# A minibinder against a SnoaL-like domain protein

The target is a SnoaL-like domain-containing protein from Burkholderiales, and the sequence used may be a single domain of it. Its site combines strands, loops and a small piece of helix.

Target sequence: MKEQPVTNYAEHPAVGQVIASFAALDPRDHAFSAGLIAPQGTWLRQGKILKGSAEARAALDDRPVNRATCHLVTNVRLELKDDDHVAGTYYLTAFQAITDSASTPPEPRLAAILECRDQLERAGDMWHITDKRSRRMMPPAIASAAR

Starting minibinder, 71 residues: MSEEENELKVKIYDMDANEEEIDGKKILIYYVDAEITGKGKIREGFVIPLTKSSDKEEIKKLIKEKIKSKN

This is the structural model for those sequences.
Amino acid sequence: MKEQPVTNYAEHPAVGQVIASFAALDPRDHAFSAGLIAPQGTWLRQGKILKGSAEARAALDDRPVNRATCHLVTNVRLELKDDDHVAGTYYLTAFQAITDSASTPPEPRLAAILECRDQLERAGDMWHITDKRSRRMMPPAIASAAR
Amino acid sequence: MSEEENELKVKIYDMDANEEEIDGKKILIYYVDAEITGKGKIREGFVIPLTKSSDKEEIKKLIKEKIKSKN
């Protein structure tokens, strides 16, 4: 009996998809990033559920043009459910620089660290995102109301 | 509407929302990275707890109300 294949999660094709889903935002390749969402897939983004690649594309196209970004995907952990289904949990670190105008180069700053979870399904040799959602970790979003 | 010194404009650069459960109720805690323009320009993060999902225009309105209540 063969041992289960040794899977190096760093080389699993789903890892490339979760990385690309955010990295493609930096050059504003929204068609490519949204295209990683399955036709029936969902993305919980900014408090709303986006359904399918068309809604994802439209939401991404609304990103401010004077906001330059750099998205870093790290600490990817995969849960291999079966040959065709995986879940990935990872951190997304987003840096941004806002171009207001003028001669001063925009200063980059940390925008957020999110904990993200993607569900992915294999279709042939491609992996598609069937659900994508996140939770902000930094800066903490704690309600400051004193009750 | 005439242009007045108190008119505020809000631009949202990014936002996200965490779902939390407080006292058995589902609450969405929005963090909003915004730029506010009035007499001057301010860049600030806003934490806004809501009981339901809201679009950007509603969020901008809430931010304007919060700033005006501080004056």

The binder's first strand runs past target Arg67, Arg135 and Arg136, while its second reaches the target loop around Pro139 and Ala141. Residues below belong to the binder unless marked as the target's. All structures are computed, and each swap's effect is inferred from the predicted interface rather than measured. Every step starts from the current lead, the best design so far.

## The first two strands

Step 1 models N18W/D55N, which appears to impair binding severely. Asn18 lies against target Arg135 and Arg136 and hydrogen bonds to the latter's backbone, whereas Asp55, in a loop, only grazes target Lys48. The variant cannot be placed reliably. A bulky indole may not fit where the small amide does, though neither swap is isolated.

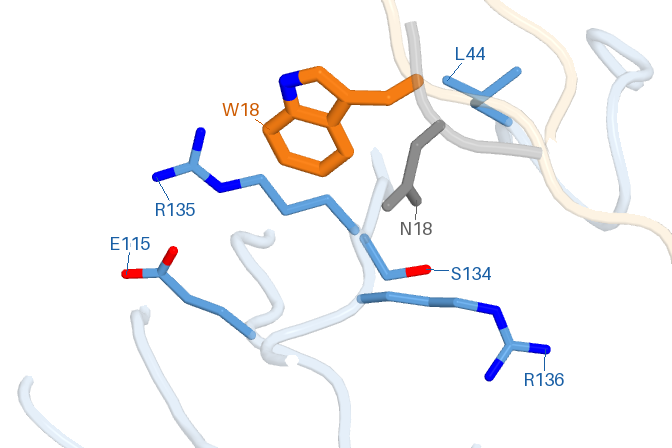
N18W beside target Ser134, Arg135 and Arg136, with the old side chain gray, the new one orange and target residues blue. The close-ups each come from a single predicted structure, whose polar contacts are dashed; only those that persist from model to model count as bonds in the text.

Swapped into the current lead, D14E/N18D/E20K sharply weakens predicted binding. Asp14 and Glu20 originally form salt bridges with target Arg67 and Arg135, respectively. The swaps lengthen the first acid, reverse the charge of the second and remove the side-chain hydrogen bond donor of Asn18. Any of these could explain why no dependable binding mode emerges.

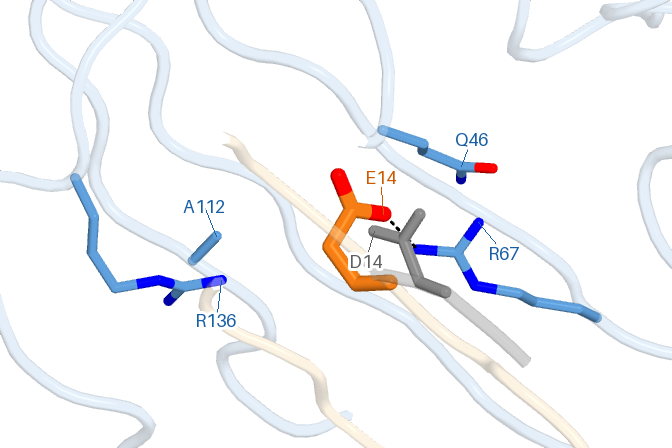
D14E among target Gln46, Arg67, Ala112 and Arg136.

Predicted binding after I12W/Y31E is far worse than that of the current lead. Ile12 hardly meets target Pro64, but Tyr31 rests against target Arg136, Pro139 and Ala141. The new complex is too uncertain to interpret. Glutamate might suit a nearby arginine in charge, yet it probably cannot replace the ring's broad packing surface.

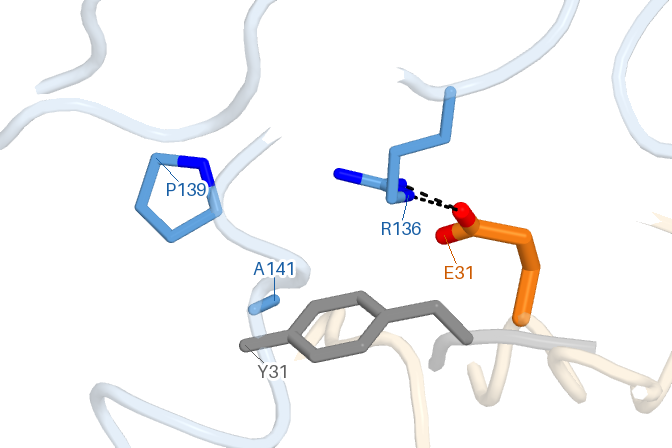
Y31E with target Arg136, Pro139 and Ala141.

Status of E19N/I29F/D55N: predicted affinity diminished versus the current lead. Asn19 makes a backbone hydrogen bond to target Arg135, which Glu19 only brushes. However, Phe29 loses the isoleucine's packing against target Ala141, and Asn55 gives up a faint contact with target Lys48. The losses seem to outweigh the gain, and the starting design stays in place.

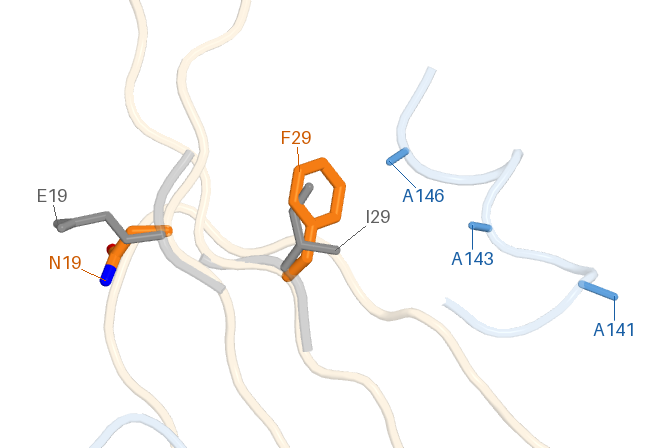
E19N and I29F, shown with target Ala141, Ala143 and Ala146.

## The third strand and the rest of the sheet

For K11Q/R43Q, the computed call is better, and the pair is carried forward. Lys11 hydrogen bonds to target Asn66, whereas Gln11 just skims target Pro64. On the third strand, Arg43 sits near the like charge of target Arg109, while neutral Gln43 lightly meets target Gln96. Ile29 also gains packing against target Ile142, and Tyr31 against target Pro140. Shedding positive charge may help beside this arginine-rich site, but neither swap can take the credit alone.

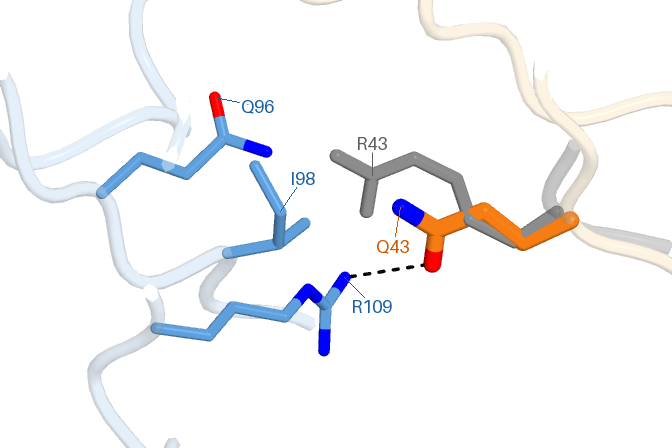
R43Q near target Gln96, Ile98 and Arg109.

The next step models Y13W/M15I, which appears to leave binding about the same. Trp13 keeps the tyrosine's backbone hydrogen bond to target Arg67 and its contact with target Ile98, and spreads over target Pro64 and Asn66. Ile15 still lies against target Gln46, but without the backbone hydrogen bond of Met15. Gain and loss may cancel, and the pair is not kept.

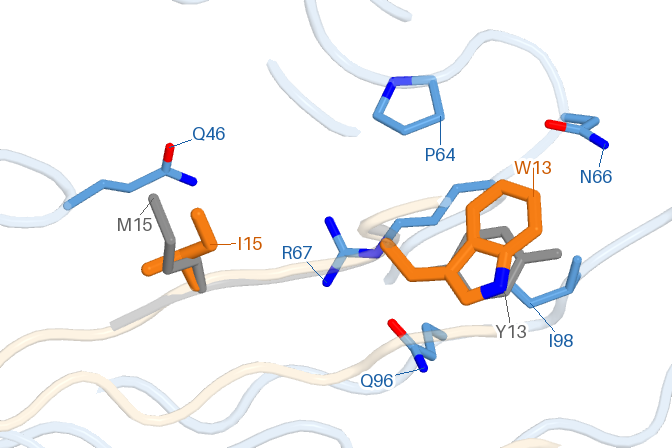
Y13W and M15I with target Gln46, Pro64, Asn66, Arg67 and Ile98.

Introduced into the current lead, D14S/N18P greatly impairs modeled binding. Serine cannot reproduce the salt bridge from Asp14 to target Arg67. Proline lacks the amide that Asn18 offers the backbone of target Arg136, and it also tends to distort strands. With no trustworthy pose for the variant, both explanations remain inferences.

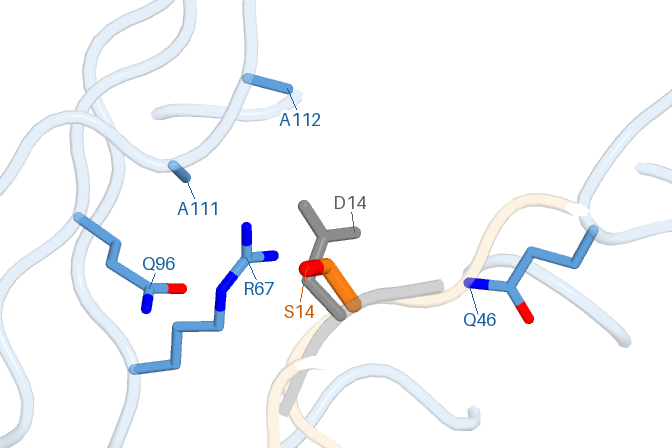
D14S beside target Gln46, Arg67, Ala111 and Ala112.

Binding after L28F/I29N/K41E is predicted to fall far below that of the current lead. Leu28 grazes target Gly47, Ile29 nestles against target Ile142, and Lys41 forms a salt bridge with target Asp100. None of the replacements holds a steady contact. Plausibly, asparagine is too polar for the hydrophobic partner, and glutamate is repelled by the aspartate.

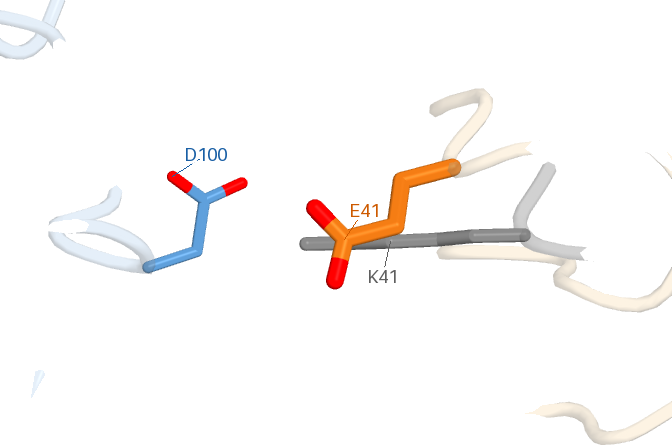
K41E and target Asp100.

## The tyrosines and the middle of the first strand

Status of Q11K/Y13F/L28Q: expected affinity much diminished versus the current lead. The restored Lys11 only brushes target Asn66, and Gln28 loses the leucine's marginal contact with target Gly47. Phe13 lies against target Arg67 and Ile98 but lacks the backbone hydrogen bond that Tyr13 makes to that arginine. The strand may be seated less well, although the responsible swap is unclear.

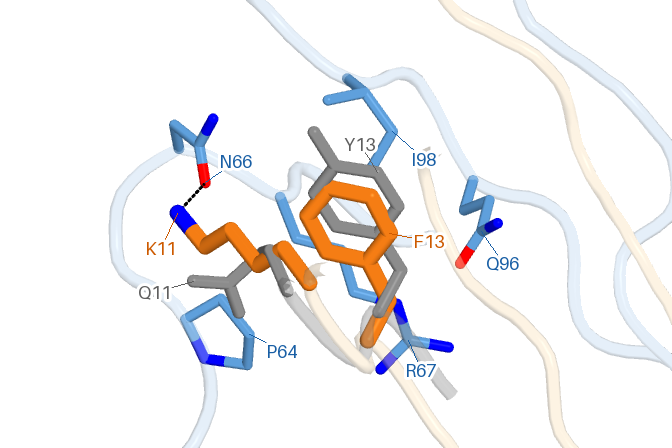
Y13F and Q11K with target Pro64, Asn66, Arg67 and Ile98.

Modeled next is Y13G/N18E, and it appears to damage binding heavily. Glycine removes the ring that covers target Ile98 and makes the strand more flexible. Glutamate is longer than Asn18, and its side chain cannot donate a hydrogen bond to the backbone of target Arg136. No convincing pose remains, perhaps because the strand is loosened in two places.

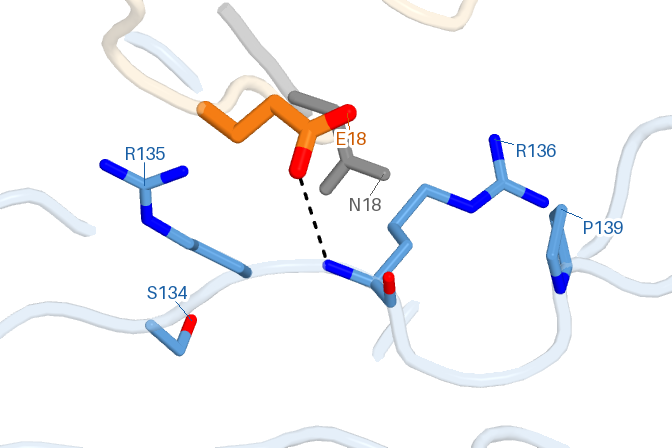
N18E near target Ser134, Arg135, Arg136 and Pro139.

Swapped into the current lead, D14N/E44A/S54A lowers predicted binding by a wide margin. Asn14 stays against target Arg67 but loses the salt bridge. Ala44 picks up a faint contact with target Ile142, and Ala54, like the serine, hardly meets target Lys48. The binder shifts: Ile29 leaves target Ile142, and Asp33 trades its hydrogen bond to target Gln96 for a salt bridge with target Arg136. A weaker polar hold at position 14 may permit this movement.

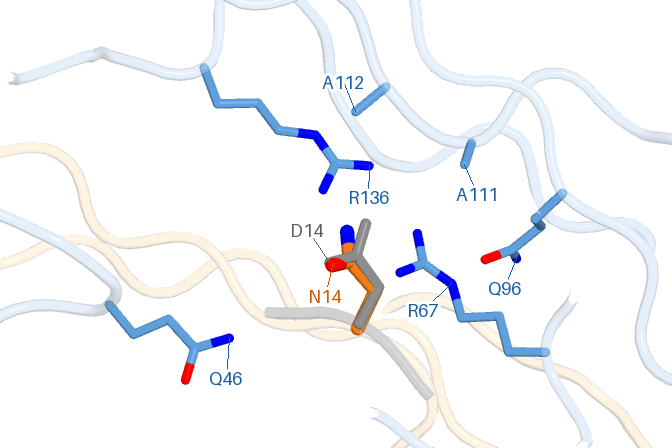
D14N among target Gln46, Arg67, Gln96 and Arg136.

Computed binding after N18W/D33S is far poorer than that of the current lead. Tryptophan again replaces the amide that bonds to the backbone of target Arg136, and serine may be too short to reach target Gln96 as Asp33 does. As in step 1, the binder finds no reliable placement, which casts suspicion on the shared Trp18 without isolating it.

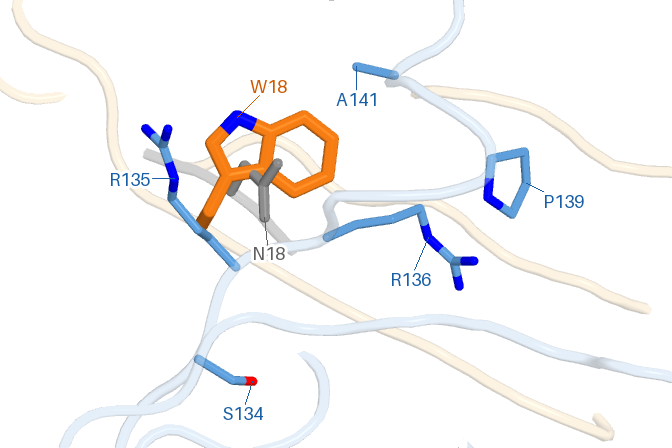
N18W with target Arg135, Arg136, Pro139 and Ala141.

Status of D14E/Y31N: predicted affinity steeply reduced from the current lead. Glutamate keeps the charge that pairs with target Arg67 but extends it farther, while asparagine removes the ring lying against target Arg136, Pro139 and Pro140. The resulting pose is uncertain. Lost aromatic packing would agree with step 3, though Glu14 may contribute too.

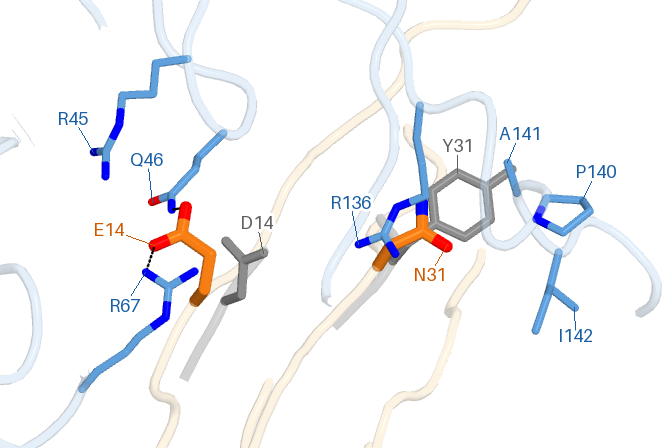
Y31N and D14E with target Gln46, Arg67, Arg136 and Pro140.

For Y13F/Y31F/S53V, the predicted call is far worse. Phe13 retains the backbone hydrogen bond to target Arg67 and extends its packing to target Pro64 and Gln96. Phe31 keeps target Arg136 and Pro139 but loses target Pro140. Val53 leans on target Lys48, whereas Ser53 skims target Gly47. Each swap removes a hydroxyl, but the contacts do not explain so large a drop.

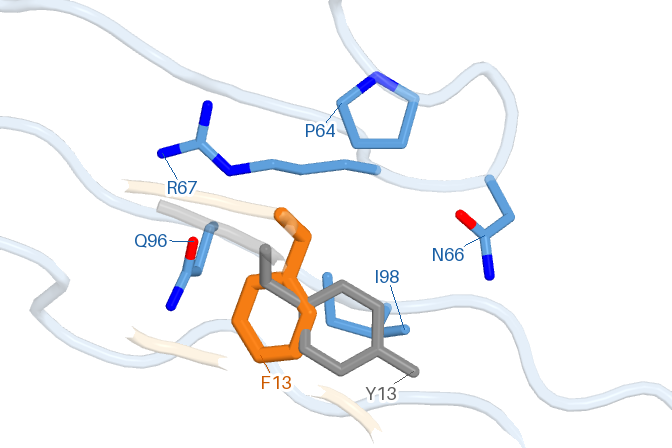
Y13F beside target Pro64, Arg67, Gln96 and Ile98.

## The loop, the helix and the first strand's acids

This step models D14Q/D55E, which appears to leave binding essentially unaffected. Gln14 replaces the salt bridge to target Arg67 with a hydrogen bond and reaches target Ala111 and Ala112, while Ala17 gains packing against target Gln46. Glu55 remains as peripheral to target Lys48 as the aspartate. Charge at position 14 therefore seems dispensable when other contacts compensate. The current lead is unchanged.

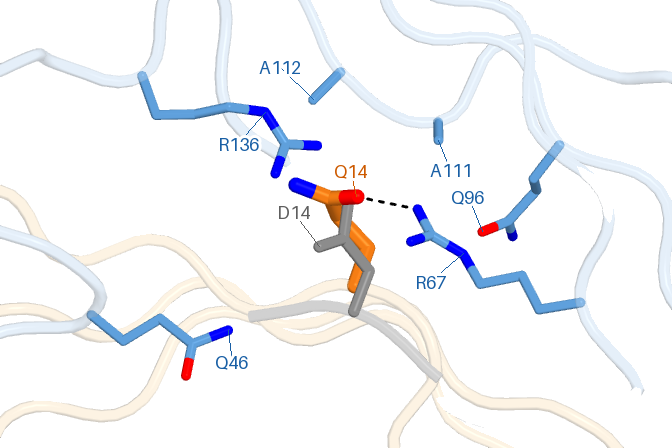
D14Q among target Gln46, Arg67, Ala111 and Ala112.

Placed in the current lead, D55W/K56E strongly impairs predicted binding. Asp55 has only a glancing contact with target Lys48, and Trp55 adds equally light ones with target Gln46 and Gly47. In the helix, Glu56 loses the lysine's salt bridge to target Asp62, and the binder moves. Repulsion between the two acids is a plausible cause, although the bulky tryptophan may also matter.

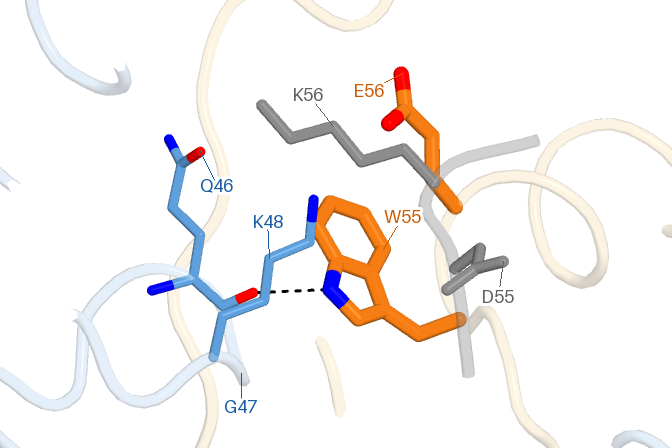
D55W and K56E with target Gln46, Gly47 and Lys48, the old binder overlaid on the new pose.

Predicted binding after D16Q/Q43R/I67V is better than that of the current lead, and all three swaps are carried forward. Gln16 keeps the aspartate's packing against target Leu114 and Arg136, with a hydrogen bond to that arginine replacing the salt bridge. The restored Arg43 lightly meets target Ile98 as well as target Gln96. Position 67, in the helix, has no lasting target contact before or after, and Val47 gains packing against target Ile142. A subtly better fit is possible, but the contacts single out no swap. Arginine at 43 is evidently compatible with an improved prediction, which cautions against crediting R43Q in step 5.

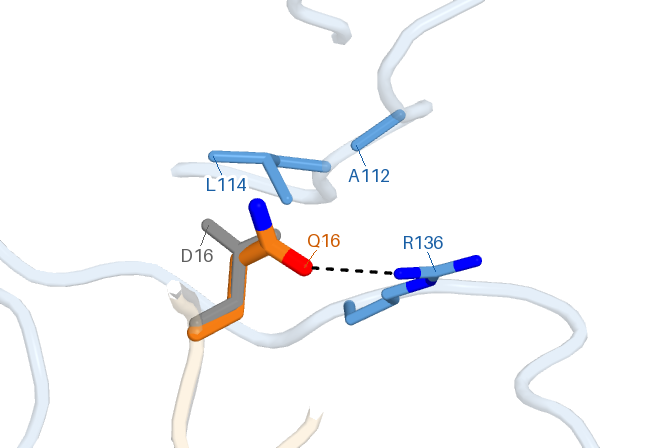
D16Q beside target Ala112, Leu114 and Arg136.

Status of E20Y/Y31F/K56R: modeled affinity diminished versus the current lead. Tyr20 rests against target Arg135 in place of a salt bridge. Arg56 only grazes target Asp62 and Pro64, losing the lysine's ion pair despite its matching charge. Phe31 preserves the packing against target Arg136, Pro139 and Pro140. The lost salt bridges offer an explanation, but a cost from the missing hydroxyl at position 31 cannot be excluded.

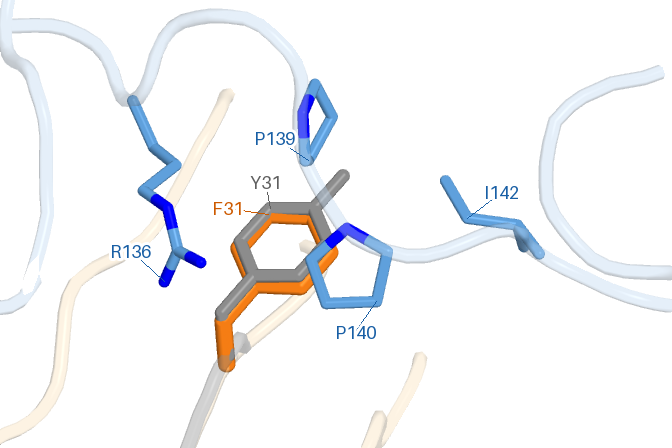
Y31F with target Arg136, Pro139, Pro140 and Ile142.

## The whole interface

The best design comes from step 17 and is predicted to bind far better than the start, with a confidently modeled interface. Its net changes are K11Q/D16Q/I67V, since position 43 returns to arginine.

Final sequence: MSEEENELKVQIYDMQANEEEIDGKKILIYYVDAEITGKGKIREGFVIPLTKSSDKEEIKKLIKEKVKSKN

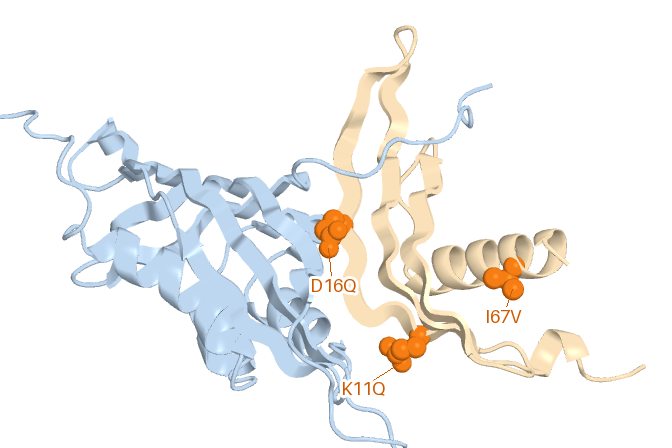
The final complex, with the target pale blue, the binder pale orange and the side chains changed by K11Q/D16Q/I67V as orange spheres.

The predictions favor a first strand that meets the target's arginines with well-fitted acids and amides. Because every step combines swaps, preferences at single positions are inferences. Asn18 bonds to the backbone of target Arg136, and every variant replacing it loses a reliable pose. Position 14 suits aspartate or glutamine against target Arg67, while variants with glutamate, asparagine or serine fare badly. Gln16 serves target Arg136 without a charge, and Glu20 pairs with target Arg135.

Around these polar contacts, the predictions favor aromatic and aliphatic packing: tyrosine or tryptophan at 13 over target Ile98, tyrosine at 31 against target Pro139 and Pro140, and Ile29 and Val47 beside target Ile142. Met15 lies along target Gln46, and Asp33 hydrogen bonds to target Gln96. Lysines suit positions 41 and 56, where they meet target Asp100 and Asp62, while the best design has neutral glutamine at 11.

The models argue against reversing the charges at 20, 41 or 56, replacing Asn18 or Ile29, and removing the rings at 13 or 31. Even phenylalanine at those two positions appears only in designs predicted to bind less well.